Q: What surface does the binder cover on this target, a type II toxin-antitoxin system RelE/ParE family toxin from Acidobacteriota?

The target is: MHELPLTADDHSVHSRGADTELAEAREWYAHQREDLDLEFMQSIDDAFSRIVANPHQYPNVYRSLRRCVVHRFPFAIFYELAVDEVKVIAVFHSRRDPERWKSRG

The starting binder, a 117-residue nanobody, is: EVQLVESGGGLVQPGGSLRLSCAASGGFGYFDAMGWFRQAPGKEREFVAAIIWRSGRTAYADSVKGRFTISADNSKNTAYLQMNSLKPEDTAVYYCAKISLFSGYDWGQGTLVTVSS

Predicted starting complex, target first:
Amino acid sequence: MHELPLTADDHSVHSRGADTELAEAREWYAHQREDLDLEFMQSIDDAFSRIVANPHQYPNVYRSLRRCVVHRFPFAIFYELAVDEVKVIAVFHSRRDPERWKSRG
Amino acid sequence: EVQLVESGGGLVQPGGSLRLSCAASGGFGYFDAMGWFRQAPGKEREFVAAIIWRSGRTAYADSVKGRFTISADNSKNTAYLQMNSLKPEDTAVYYCAKISLFSGYDWGQGTLVTVSS
């Protein structure tokens, strides 16, 4: 499992969306090793496909939020399910403070 | 302002085949997908198949695995659903959707597939 530091940007996470969080992670992995960003994106892609195919397979972890673990990387996709549509709320490092994603739900 | 144009629905006998098409306007981000959903009378809309646009990764509902194949033609911004070995239980309105990890779903208007003797 590839590590991303848990530090520095905790306060700014509350003001940003899931797309920004993913772009930042991708950029960080791109600087660590050749093609690691591509492997990360493939793992996010796999997680996304699992959510789309069966969004009910993951239980609620807080109110309406559900969590899908990203394989090989220390990330999870947090989403809500309304009227058969998935809405991604956050893409967070697995060991970050849970209050960071709960405040979005 | 994504527009989705579906085609290919119709009446077919059990065991027959149909191919649905869905052409999308606009570009695709890395985590955009095209999907097919269906809704039979009196039932909730259900997932059928999806393809992640850039990677080509596919997913299928268990009820259609081995009979339906989703594919994409990136040059035409079009997804296809090849439906083989059709059963009366496949009768439904089939909806195409553009699914974005970050912006949700954009839906087509649907095309009717009827499987009947």

A: It covers a helical face and a neighboring strand. The target's helices offer hydrophobic L22, M41, I44, F48 and V52 beside acidic D19, D45 and D46, while the strand carries E85, V86 and V88. Every structure and binding effect here is computed, not measured.

Q: Does binding get better or worse with the binder changes F31->M and Y105->R?

A: Far worse, the prediction says. Binder F31, in CDR1, rests against target L22, M41, I44 and D45, and binder Y105, in CDR3, lies along target E85 and V86. With both rings replaced, the variant has no reliable placement, and the blame cannot be divided.

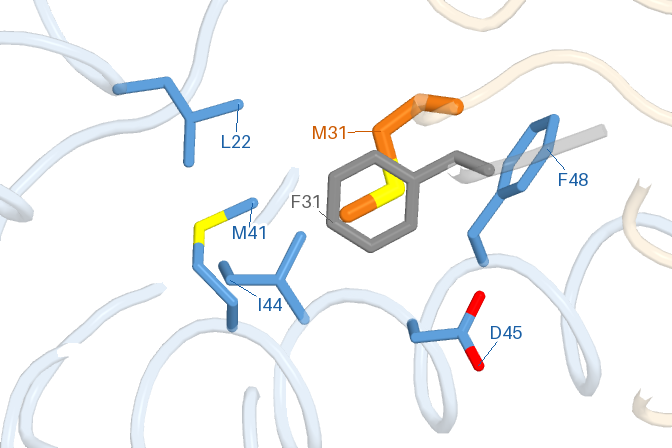
F31->M near target L22, M41, I44, D45 and F48, with the old side chain gray, the new one orange and target residues blue. In every panel, a dashed line is a polar contact in that particular model; the text goes by what most predictions agree on, which may be fewer bonds.

Q: Do F31->A and R57->N leave the target more firmly bound than the starting design does?

A: No, about as firmly in the model. Alanine gives up the ring's packing and only grazes target F48. In CDR2, asparagine loses arginine's salt bridge to target D46 and hydrogen bond to S49. The contacts don't explain why this costs so little. The starting design remains the current lead.

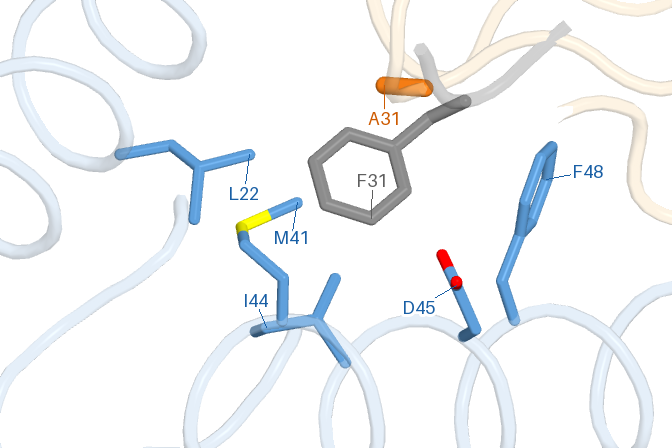
F31->A beside target L22, M41, I44, D45 and F48.

Q: True or false: a variant with Y30->R, S100->M and Y105->W binds about as well as the current lead?

A: False; it is predicted to bind far worse. In the lead, binder Y30 touches target M41, binder S100 skims target F48, and binder Y105 covers the strand. The variant's position is too uncertain to show what replaces those contacts.

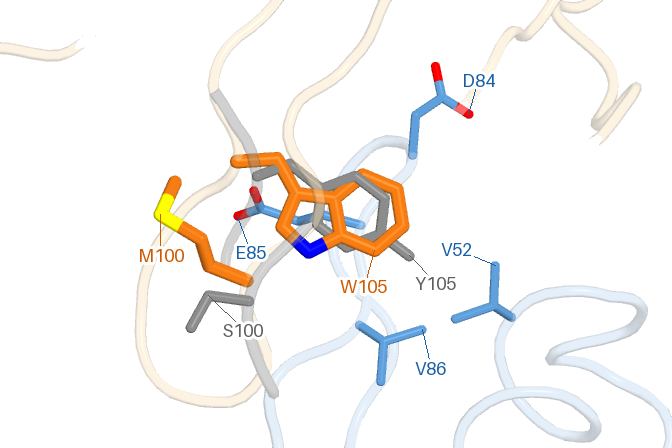
Y105->W and S100->M with target V52, D84, E85 and V86.

Q: Should F31->L, G104->Y and Y105->W go into affinity maturation?

A: No; they are expected to undermine binding severely. No dependable complex emerges. Besides swapping both packed rings, the variant puts a bulky residue where glycine just reaches target V86, which might crowd the strand or reshape the loop.

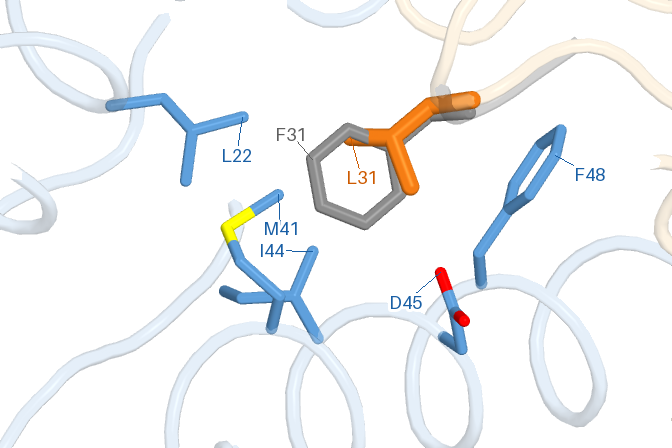
F31->L among target L22, M41, I44, D45 and F48.

Q: Is binding better or worse with Y30->L alone?

A: Better, by prediction, and this becomes the current lead. Leucine meets target M41 as tyrosine does. Elsewhere, binder R54 gains a salt bridge to target D45 and a hydrogen bond to the M41 backbone, while binder F31 leaves D45. The benefit may come from this rearrangement of neighbors.

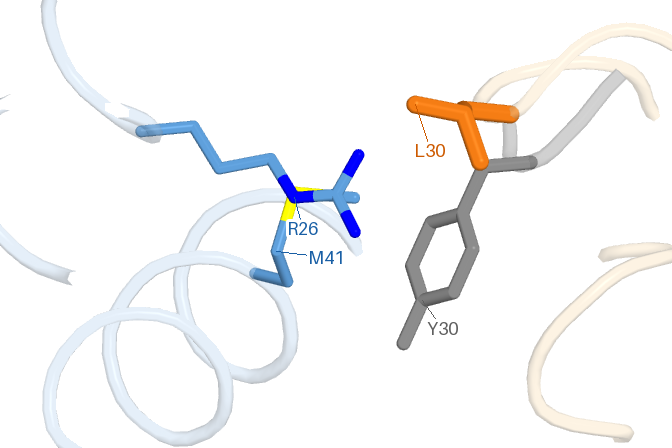
Y30->L beside target R26 and M41.

Q: Does adding R57->Y and Y105->L hold the target more firmly?

A: No, much less firmly as modeled, with no trustworthy bound arrangement. Tyrosine cannot reproduce arginine's salt bridge to target D46, but that bridge also goes in the harmless variant containing R57->N. This casts more suspicion on losing the ring against target E85 and V86.

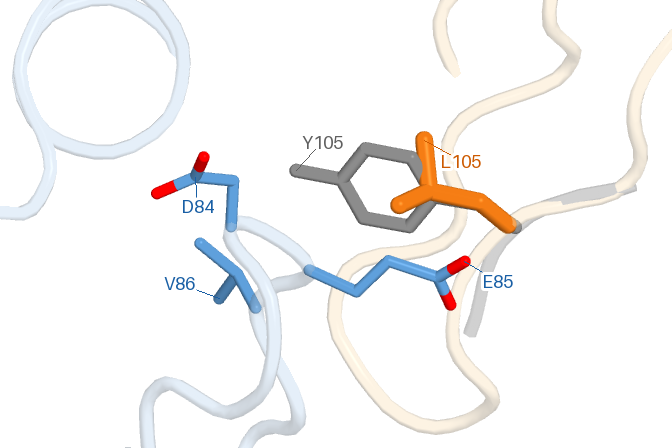
Y105->L laid onto the earlier design's pose, near target D84, E85 and V86.

Q: Suppose I claim that a variant with F31->E and Y105->K matches the current lead. True or false?

A: False; its computed binding is far weaker, and its placement is unresolved. Binder F31 occupies a hydrophobic patch of target L22, M41, I44 and F48, probably a poor home for a charge. Lysine might seem suited to target E85, but any attraction fails to rescue the pair.

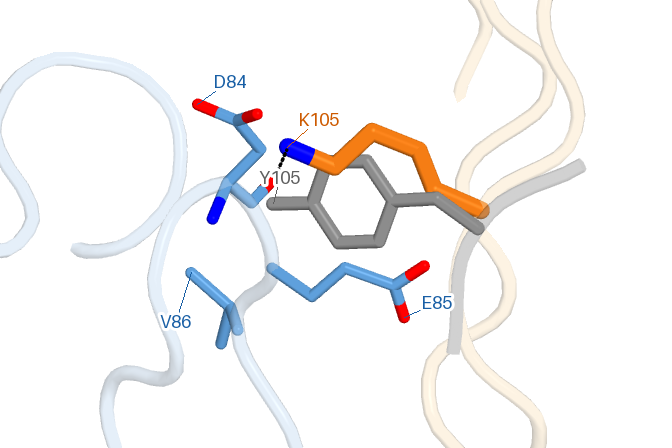
Y105->K alongside target D84, E85 and V86.

Q: Are R54->Y, L101->Y and Y105->A worth carrying forward?

A: No; predicted binding drops sharply. The changes remove arginine's salt bridge to target D45 and the ring lying on the strand. They also enlarge binder L101, which nestles against target F48 and V88 and makes a backbone-to-backbone hydrogen bond with V88. Without a credible pose, new contacts are unknown.

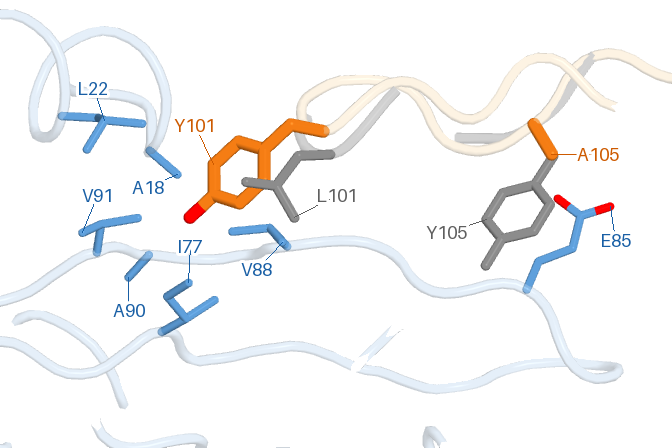
L101->Y and Y105->A laid onto the earlier design's pose, with target residues including A18, L22, E85 and V88.

Q: Which way does binding move with I52->L and R57->N?

A: It is predicted to improve, so both join Y30->L in the current lead. Leucine keeps target D45 and S49 but leaves F48, and asparagine trades the salt bridge to target D46 for a hydrogen bond. Binder R54 loses its polar links, while binder L101 gains target V52 and V86. That hydrophobic packing may outweigh the losses, though neither change can be credited alone.

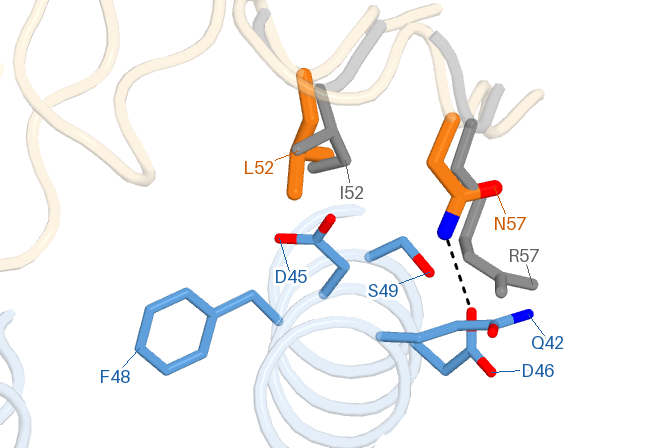
R57->N and I52->L with target Q42, D45, D46, F48 and S49.

Q: Do A59->S and F102->T give a firmer hold than this lead?

A: No, a looser one is expected. Binder position 59 only brushes target S49 and A53 either way. Binder F102 spans target A18, D19, L22, F48 and V88, whereas threonine keeps just D19, adding a hydrogen bond. In this setting, that bond seems poor compensation for the lost packing.

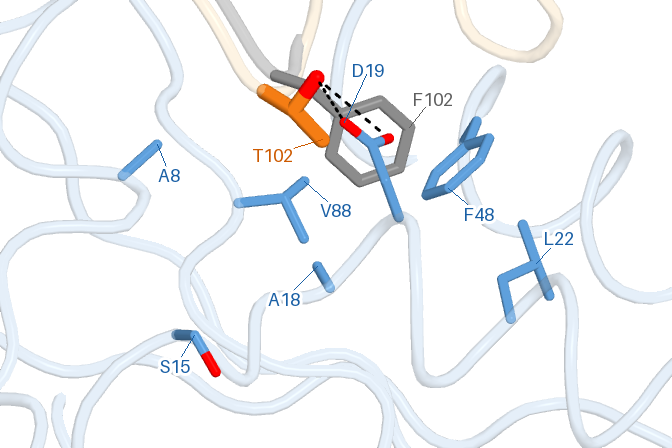
F102->T near target A18, D19, L22, F48 and V88.

Q: True or false: Y105->W by itself leaves binding about equal?

A: False; modeled binding is far worse. Tryptophan still lies on target E85 and V86, and its backbone still bonds to E85. Missing is the hydrogen bond from tyrosine's side chain to the V86 backbone. Binder L101 also loses target V52 and V86, and binder N57 its bond to target D46. Tyrosine's hydroxyl and shape apparently matter, which may partly explain the earlier losses involving this position.

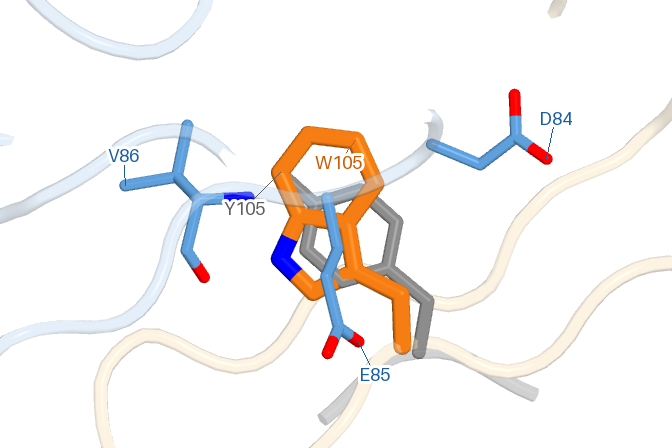
Y105->W against target D84, E85 and V86.

Q: Should L30->Y, S100->N and F102->T be taken up?

A: Yes; together they boost predicted binding and form the current lead, retaining binder L52 and N57. The restored tyrosine spreads across target L22, M41, I44, D45 and F48 and hydrogen-bonds to D45, while binder F31 shifts toward target D19. Asparagine barely reaches target V86, and threonine barely reaches V88. The CDR1 rings may be covering surface that binder F102 vacates, which would explain why threonine is acceptable here.

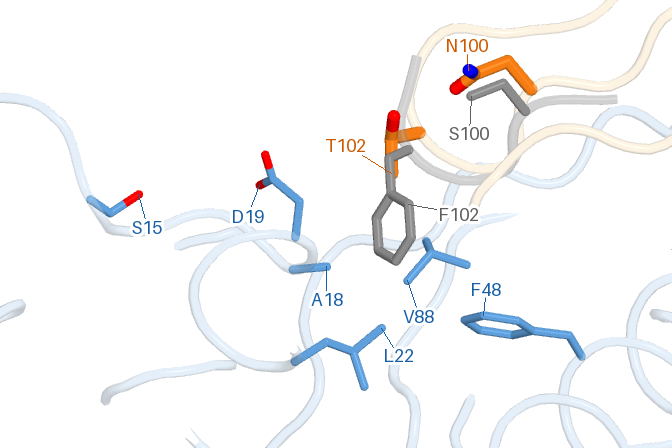
F102->T and S100->N with target S15, A18, D19, L22, F48 and V88.

Q: Is binding better or worse after N100->Y and L101->F?

A: Worse, according to the prediction. Tyrosine stays as marginal to target V86 as asparagine is. Phenylalanine keeps target F48 and the backbone bond to V88, but its packing moves from V86 to V88. Binder Y30 loses target L22, and binder F31 loses target D19 and F48, so the added bulk may be displacing CDR1.

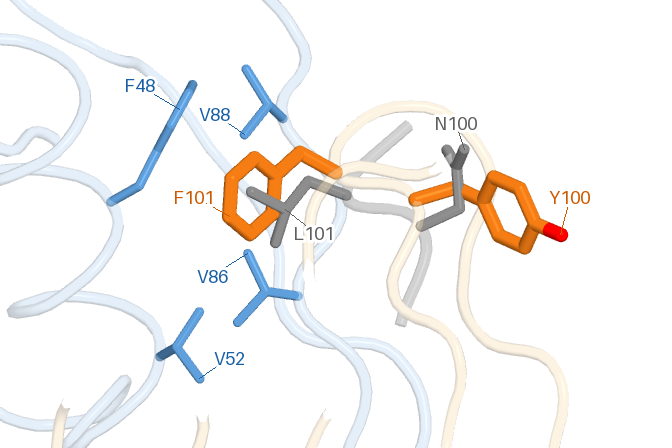
L101->F and N100->Y beside target F48, V52, V86 and V88.

Q: Is the target held more firmly with Y30->S, S55->V and L101->M?

A: No, far less firmly in the computed complex. Valine preserves the contact with target D45, and methionine adds packing against target V52 and V88. Serine at binder position 30, however, keeps none of tyrosine's broad contact. That is the likeliest cause, although it is not isolated.

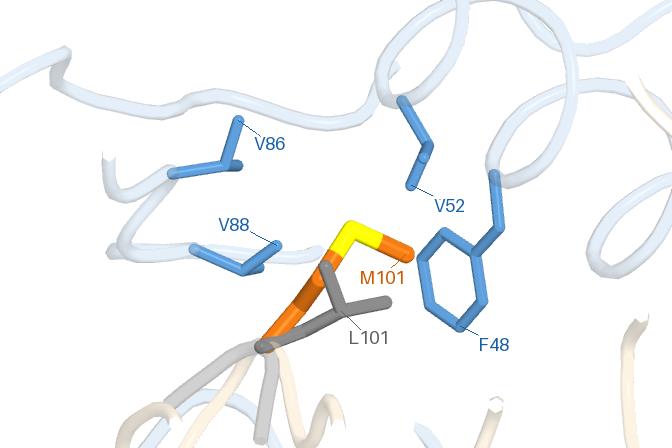
L101->M amid target F48, V52, V86 and V88.

Q: True or false: F31->P, N57->L and Y105->Q make little difference?

A: False; binding is predicted to be far worse, with no settled pose. Binder N57 has only glancing contacts to lose. Proline removes the ring touching target A18, D19, L22 and F48 and may distort CDR1, while glutamine probably cannot reproduce tyrosine's fit along the strand.

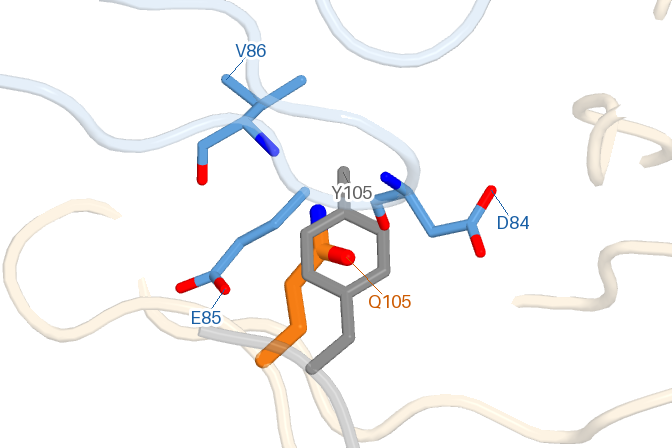
Y105->Q next to target D84, E85 and V86.

Q: Do Y30->M, T58->Q and Y105->N belong in affinity maturation?

A: No; they greatly weaken modeled binding. Methionine retains only target L22, and glutamine loses a faint touch on target S49. Asparagine merely skims target D84 and E85, without tyrosine's hydrogen bonds, and binder W107 also loses its bond to E85. The hold on both helices and strand seems to loosen.

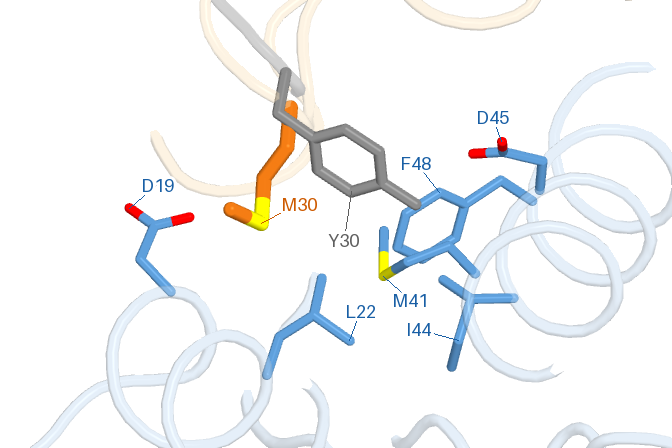
Y30->M with target D19, L22, M41, I44, D45 and F48.

Q: Does binding get better or worse with L52->R and A59->S?

A: Better, as predicted, and both enter the current lead. Where leucine simply touches target D45, arginine forms a salt bridge with it and also reaches S49. Serine has less contact with target S49 than alanine does, and binder F31 returns to target M41, I44 and D45. Charge pairing is a plausible reason for the gain, though the changes come together.

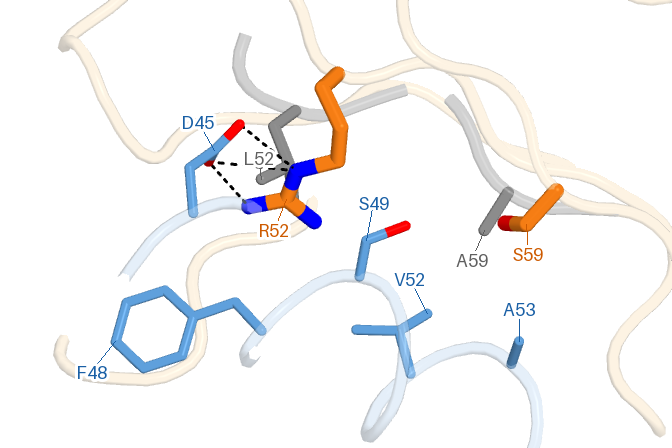
L52->R and A59->S near target D45, F48, S49, V52 and A53.

Q: Which design comes out best overall?

A: That one, predicted to bind far better than the start, with a confidently modeled interface. Its net changes are I52->R, R57->N, A59->S, S100->N and F102->T.

Its sequence is: EVQLVESGGGLVQPGGSLRLSCAASGGFGYFDAMGWFRQAPGKEREFVAAIRWRSGNTSYADSVKGRFTISADNSKNTAYLQMNSLKPEDTAVYYCAKINLTSGYDWGQGTLVTVSS

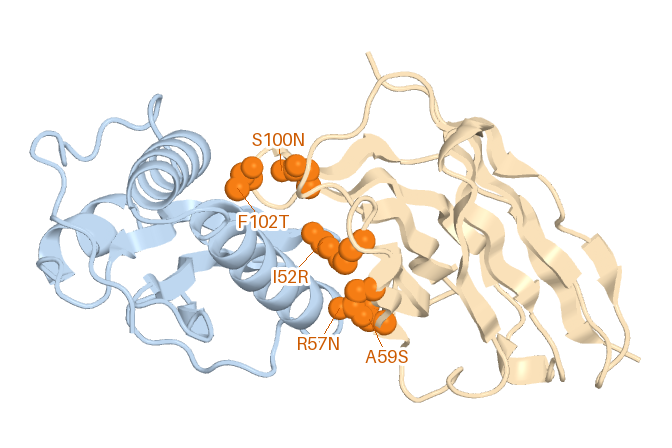
The whole final complex, with the target pale blue, the binder pale orange and side chains that differ from the start as orange spheres.

Q: What does this target want from a binder?

A: Along the strand, the predictions favor tyrosine at binder position 105, lying on target E85 and V86 and hydrogen-bonding to the V86 backbone. Every variant replacing it fares far worse, including tryptophan alone. They also favor keeping binder L101, which fits against target F48, I51, V52, V86 and V88, though its replacements all come with other changes.

On the helices, they favor large hydrophobic side chains at binder positions 30 and 31, covering target L22, M41, I44 and F48, and arginine at binder position 52, facing target D45. Binder T102 can hydrogen-bond to target D19, but appears to depend on its neighbors. In the binder's framework, F47 covers target V52 and A53, R45 pairs with target D84, and W107 bonds to target E85.

The predictions argue against replacing binder Y105, putting bulky rings at 101, or shrinking 30 or 102 without other side chains to cover the target's hydrophobic patch.